Student: The target is the endoribonuclease toxin ChpB: MKRPKLNRADIVRLNLSPTAGREQQGDFRPALILTPAAYNASGLAVIAPITQGGDFARYAGFAVPLSGTGTETQGVVLCNQIRTVDLEARGAKRIEAVPEVVIDDVLARVQALFE

The starting minibinder is: MTWEEIMERALKIGREYAKENFGIPDSVKIEVALEFDKDGEPVFMMWYKHDGEWKELPVDKKEMHDKIVKPN

Predicted starting complex, target first:
Amino acid sequence: MKRPKLNRADIVRLNLSPTAGREQQGDFRPALILTPAAYNASGLAVIAPITQGGDFARYAGFAVPLSGTGTETQGVVLCNQIRTVDLEARGAKRIEAVPEVVIDDVLARVQALFE
Amino acid sequence: MTWEEIMERALKIGREYAKENFGIPDSVKIEVALEFDKDGEPVFMMWYKHDGEWKELPVDKKEMHDKIVKPN
């Protein structure tokens, strides 16, 4: 069965293994979809991970907090750790969408990485 | 270049590299990730799926980054 259409600004849970930290977990983690639905229809999407742990200071300027934005998902969006993912292979399931101000902020910070 | 164009270029170049150097067919999806080295410079990590497992595509990260982000 095909997954529902995923859009820019959707938060999904998906399996992000392998990770840079050599984790063995098959745990599903939240991530923010950055690419529009037309792009995602191909089965690949660009995402930014969402984390509740870690040293946010090393990512100063590229971590966008979700607290106070109205989402049920908690944590920070790591704008400098974007990656493509195979949505089906990673088992992506949609949770909710972030407000427009959040996705706009994230996309601006992502673009800044390449300027 | 927009970040979208850079990520698409990374996939295209990574796909070509995988095919030319390891014979990995176009039916096998490549994933790319942006990471930063110890000096804070961006590098691209690449993976492909083989026999149900994600495997790192061995690349010269500096050379690959330059191909992806530099003009010409």

Where do they meet?

Tutor: The binder's first helix sets Trp3 among target residues including Leu34, Val46, Val110 and Phe114. Its first strand pairs with the target's Ile82 and Thr84, near a charged patch of Arg83, Asp86 and Arg90. All structures and binding outcomes here are computed, not measured. Each variant is compared with the parent, the best design so far.

Student: What does E35L do?

Tutor: Predicted affinity falls sharply. The binder's loop residue Glu35 has no steady target contact, yet with leucine no reliable complex emerges. The contacts don't explain why.

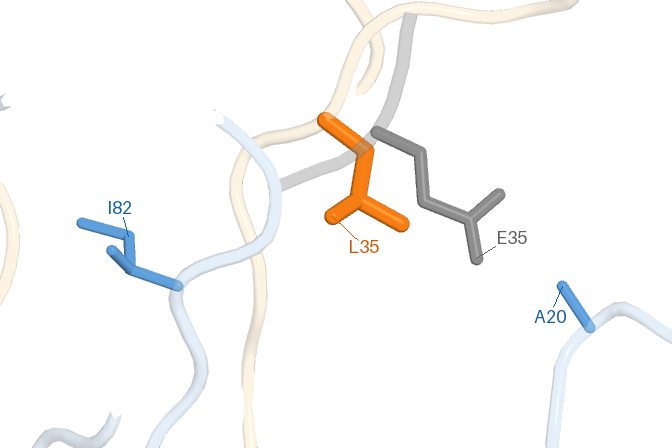
E35L on the parent's pose near target Ala20 and Ile82, with the old side chain gray, the new orange and target residues blue. These views use one predicted model apiece and draw its polar contacts as dashes; the description keeps to bonds found in a majority of the models.

Student: And F36H, next door?

Tutor: Computed binding holds level, so the parent stays. Either ring rests against the target's Asn80, suggesting that this contact tolerates a smaller, more polar partner.

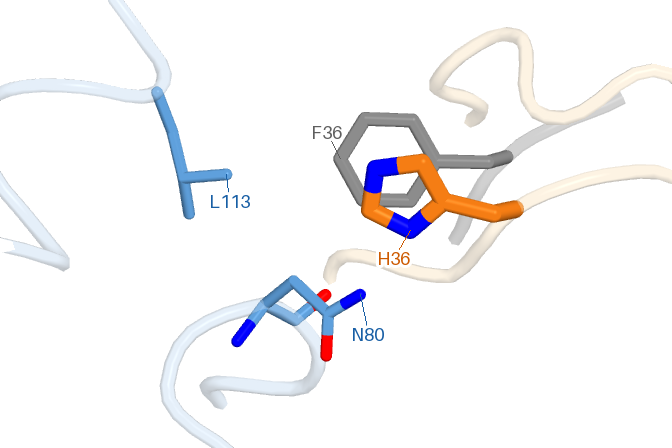
F36H beside target Asn80 and Leu113.

Student: What about E31H?

Tutor: Predicted binding is far weaker. Glu31, on the binder's first strand, forms salt bridges with the target's Arg83 and Arg90 and hydrogen-bonds to its Asp86 backbone. Histidine lacks the negative charge, which may be why the variant cannot be placed with confidence.

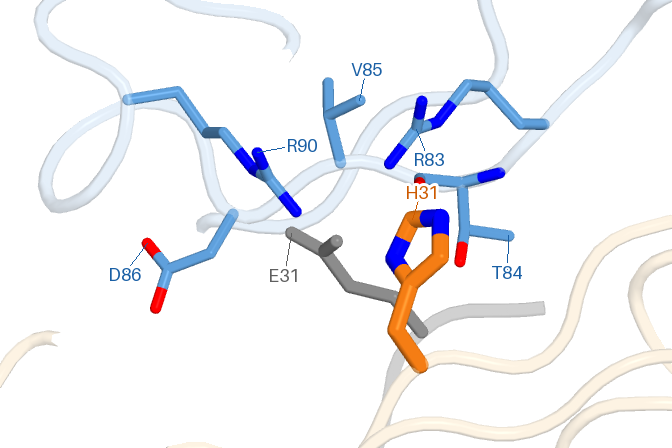
E31H on the parent's pose, with target Arg83, Asp86 and Arg90.

Student: How does E31N compare?

Tutor: Computed binding again goes down steeply, with no dependable pose. Asparagine can hydrogen-bond but is shorter and neutral, so polarity alone seems insufficient for those arginines. Glu31 stays.

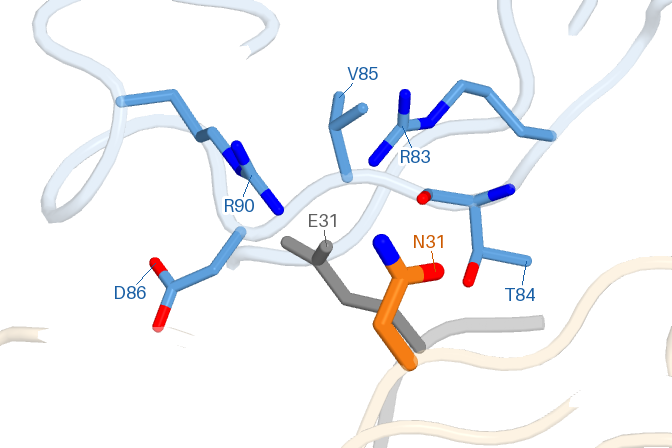
E31N on the parent's pose, with target Arg83, Asp86 and Arg90.

Student: And A33L, along the same strand?

Tutor: Predicted affinity is about unchanged, and alanine stays. Leucine keeps the contact with the target's Arg83 and reaches Gln81, while binder Phe36 meets target Phe114. Binder Met1 and Glu8 lose their hydrogen bonds to the target, perhaps offsetting the added packing.

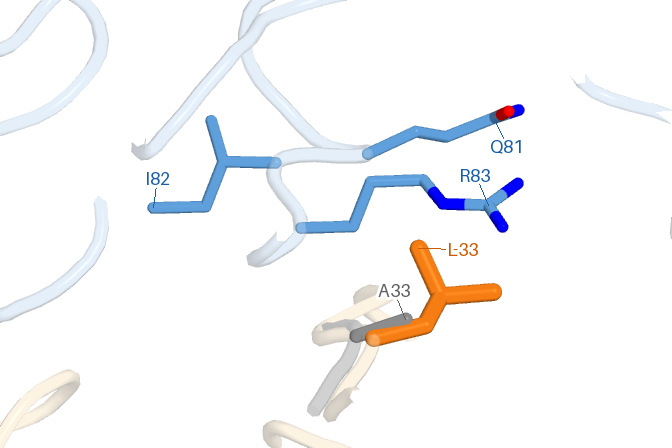
A33L beside target Gln81, Ile82 and Arg83.

Student: What happens with E8Q, in the first helix?

Tutor: Computed binding is much the same, so the parent stands. Glutamine still lies against the target's Tyr39 but loses glutamate's hydrogen bond to it. That bond appears dispensable.

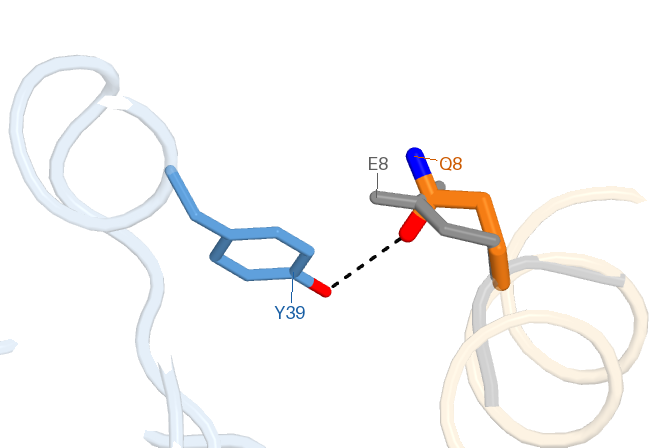
E8Q beside target Tyr39.

Student: What does F36Y do?

Tutor: Predicted affinity rises, making this the parent. Tyrosine adds a hydroxyl to the binder's loop but leans on the target's Asn80 as phenylalanine does, so the contacts leave the gain unexplained.

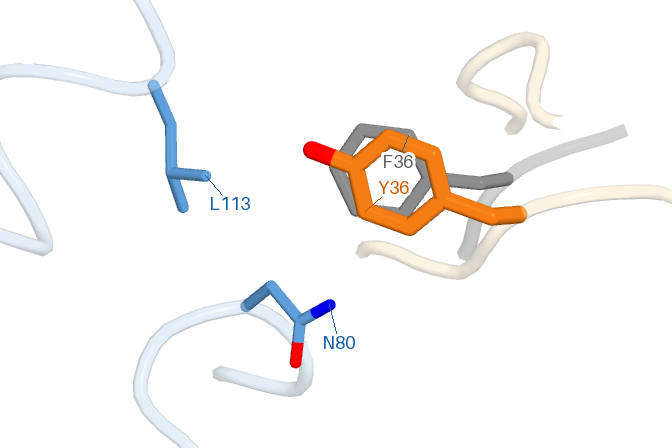
F36Y beside target Asn80 and Leu113.

Student: And E35G?

Tutor: Predicted binding is stronger, and Gly35 joins Tyr36 in the parent. Glycine only grazes the target's Asn80, but binder Tyr36 trades packing on Asn80 for backbone hydrogen bonding and reaches target Leu113. Glycine may allow a loop shape that both glutamate and leucine resist.

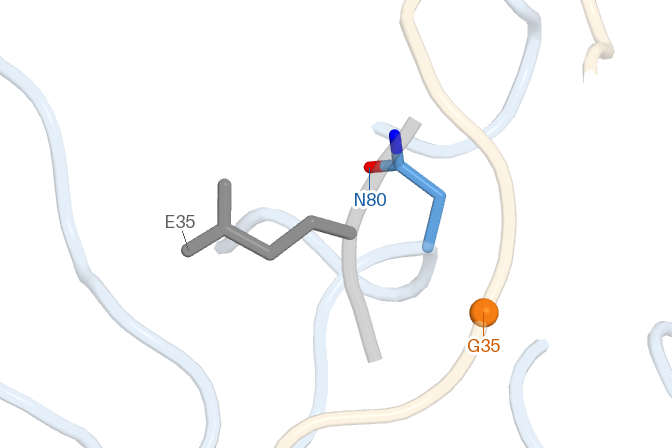
E35G near target Asn80, with the old binder laid onto the new pose.

Student: What about D37L, in that loop?

Tutor: Computed binding goes far down. Binder Asp37 only brushes the target's Asn80 and Gln81, yet leucine leaves the pose uncertain. Aspartate might support the loop's shape, though the contacts can't establish that.

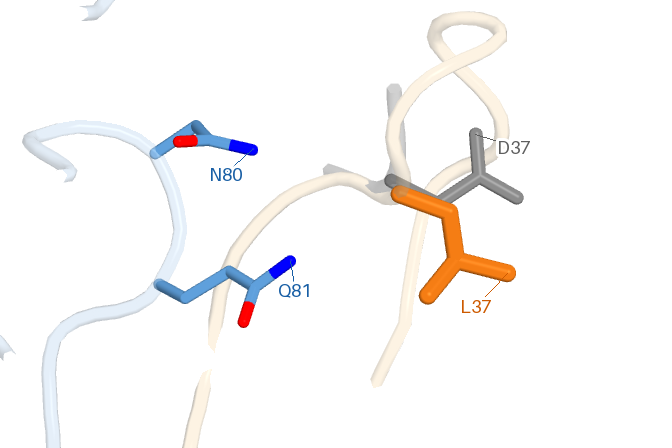
D37L on the parent's pose, near target Asn80 and Gln81.

Student: How does W47Y fare, on the second strand?

Tutor: Predicted affinity stays about level, and tryptophan remains. Tyrosine still touches the target's Pro18 but gives up the hydrogen bond to its backbone and the packing on Arg83. Binder Tyr36 also returns to its earlier contact. Why these losses cost so little is unclear.

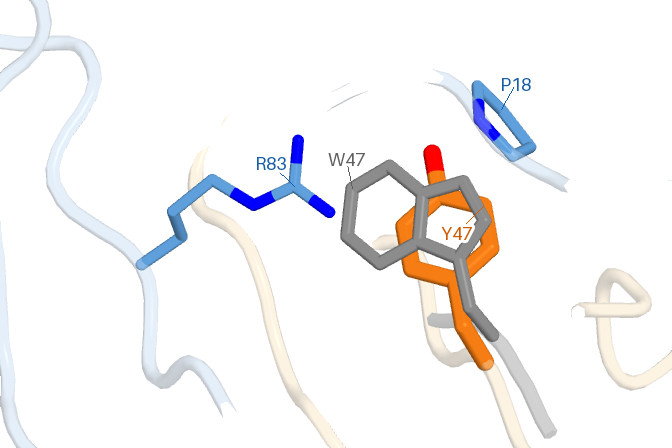
W47Y beside target Pro18 and Arg83.

Student: And W54Y, on the third strand?

Tutor: Predicted binding is much weaker. Binder Trp54 lies against the target's Arg90, and tyrosine yields no trustworthy complex. The broad indole ring may cover arginine better than a single ring can.

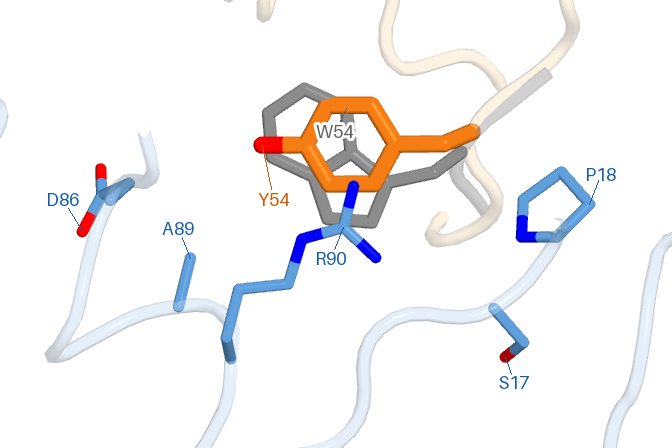
W54Y on the parent's pose, near target Pro18, Asp86, Ala89 and Arg90.

Student: What does E8K do?

Tutor: Predicted affinity falls steeply. Binder Glu8 hydrogen-bonds to the target's Tyr39, while the lysine variant has no settled placement. Since glutamine is tolerated without that bond, lysine's positive charge or length is the likelier problem.

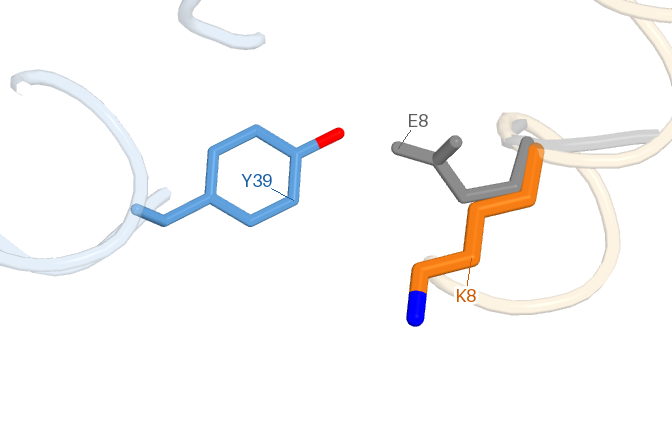
E8K on the parent's pose, beside target Tyr39.

Student: And K55R, on the third strand?

Tutor: Computed binding goes down a long way. Binder Lys55 skims the target's Pro18, whereas arginine finds no steady partner and the binder shifts position. The charge is preserved, and so faint a contact hardly explains the loss.

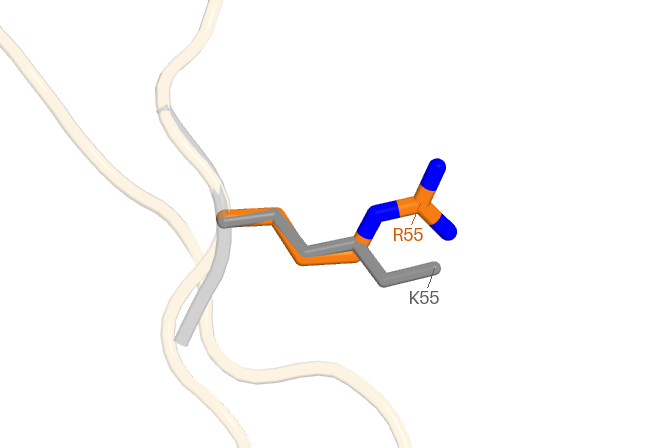
K55R with the old binder laid onto the new pose and no target residue close enough to draw.

Student: What about K49L, on the second strand?

Tutor: Computed binding goes up, and Leu49 is carried forward. Lysine just reaches the target's Ala89, and leucine has no lasting target contact. Elsewhere, binder Asp39 gains a salt bridge to target Arg58, and binder Trp54 gains packing on Ala89. The benefit looks indirect, perhaps from a steadier sheet or less positive charge near an arginine-rich surface.

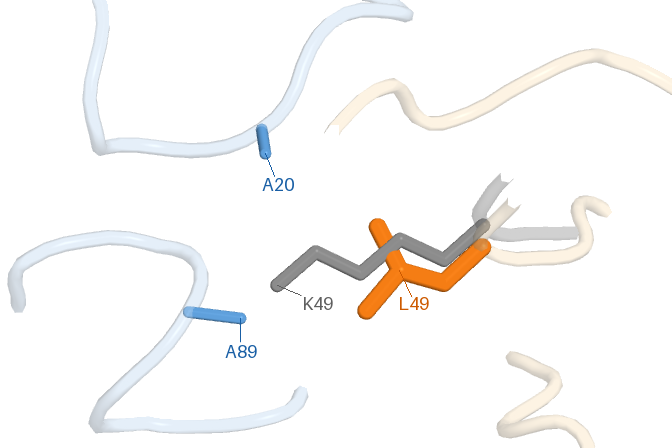
K49L near target Ala20 and Ala89.

Student: How does W54F fare?

Tutor: There is a large fall in predicted affinity. The parent's Trp54 now spans the target's Asp86, Ala89 and Arg90, and phenylalanine gives no reliable pose. Taken with tyrosine, this suggests that a smaller aromatic ring is insufficient, with or without a hydroxyl.

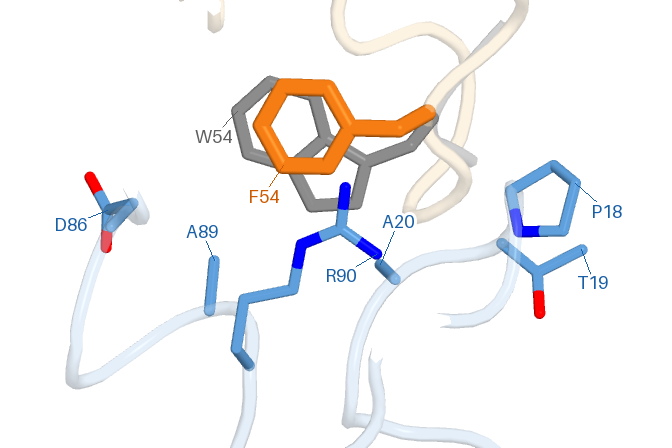
W54F on the parent's pose, near target Pro18, Asp86, Ala89 and Arg90.

Student: And V32A, on the first strand?

Tutor: Predicted binding is far weaker, with the pose in doubt. Binder Val32 hydrogen-bonds through its backbone to the target's Thr84. Alanine has the same backbone atoms, so valine's branched side chain probably helps hold the strand in shape for pairing.

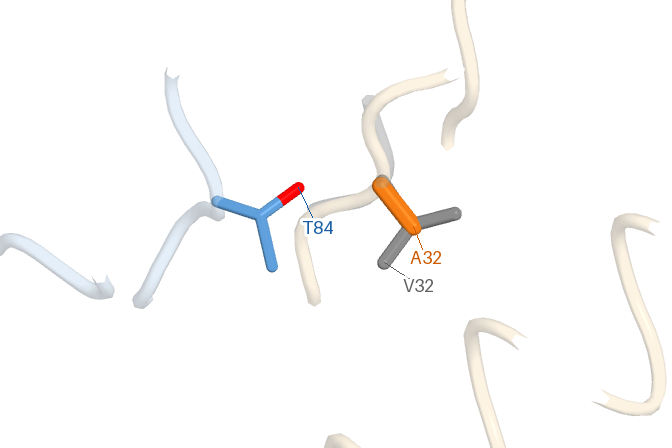
V32A on the parent's pose, beside target Thr84.

Student: What does L11S do, in the first helix?

Tutor: Predicted affinity falls, so leucine stays. Binder Leu11 fits against the target's Leu44 and Thr84, which small, polar serine scarcely reaches. Binder Trp3 also loses target Ile82, and binder Tyr36 its hydrogen bonding to Asn80. Poorer hydrophobic packing plausibly loosens the wider fit.

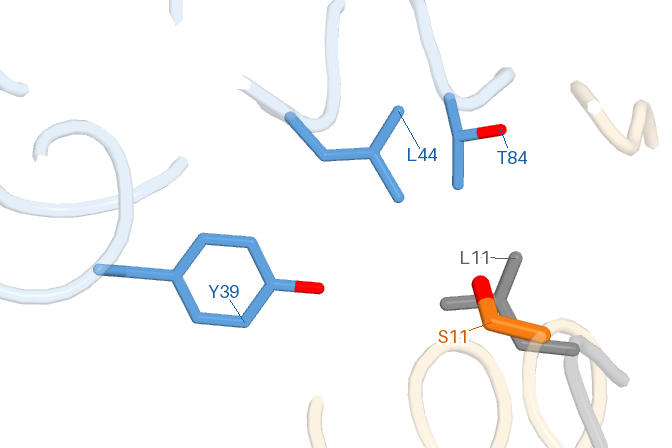
L11S beside target Tyr39, Leu44 and Thr84.

Student: Which design is best overall?

Tutor: The one carrying E35G+F36Y+K49L, with a confidently modeled interface and far stronger predicted binding than the start: MTWEEIMERALKIGREYAKENFGIPDSVKIEVALGYDKDGEPVFMMWYLHDGEWKELPVDKKEMHDKIVKPN

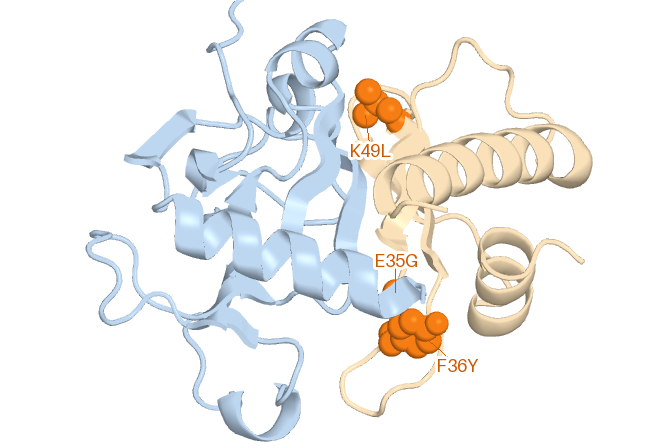
The final complex, with the target pale blue, the binder pale orange and the side chains changed by E35G+F36Y+K49L as orange spheres.

Student: So what does this target want from a binder?

Tutor: The predictions favor a hydrophobic helix face beside a paired strand. On the binder's helix, Leu11 does better than serine, and Trp3 sits in the target's nonpolar patch, though no variant tests it. On the strand, they favor negatively charged Glu31 for the target's Arg83 and Arg90, and branched Val32 opposite its Thr84. Binder position 54 does best with tryptophan's large ring against target Arg90.

They also favor glycine at binder position 35 and tyrosine at 36, where the loop meets the target's Asn80 and Leu113, and leucine over lysine at 49.

They disfavor histidine or asparagine at binder position 31, alanine at 32, smaller rings at 54, lysine at 8, leucine at 35 or 37, and arginine at 55. Those last positions make little contact, so a residue that hardly meets the target is not necessarily free to change.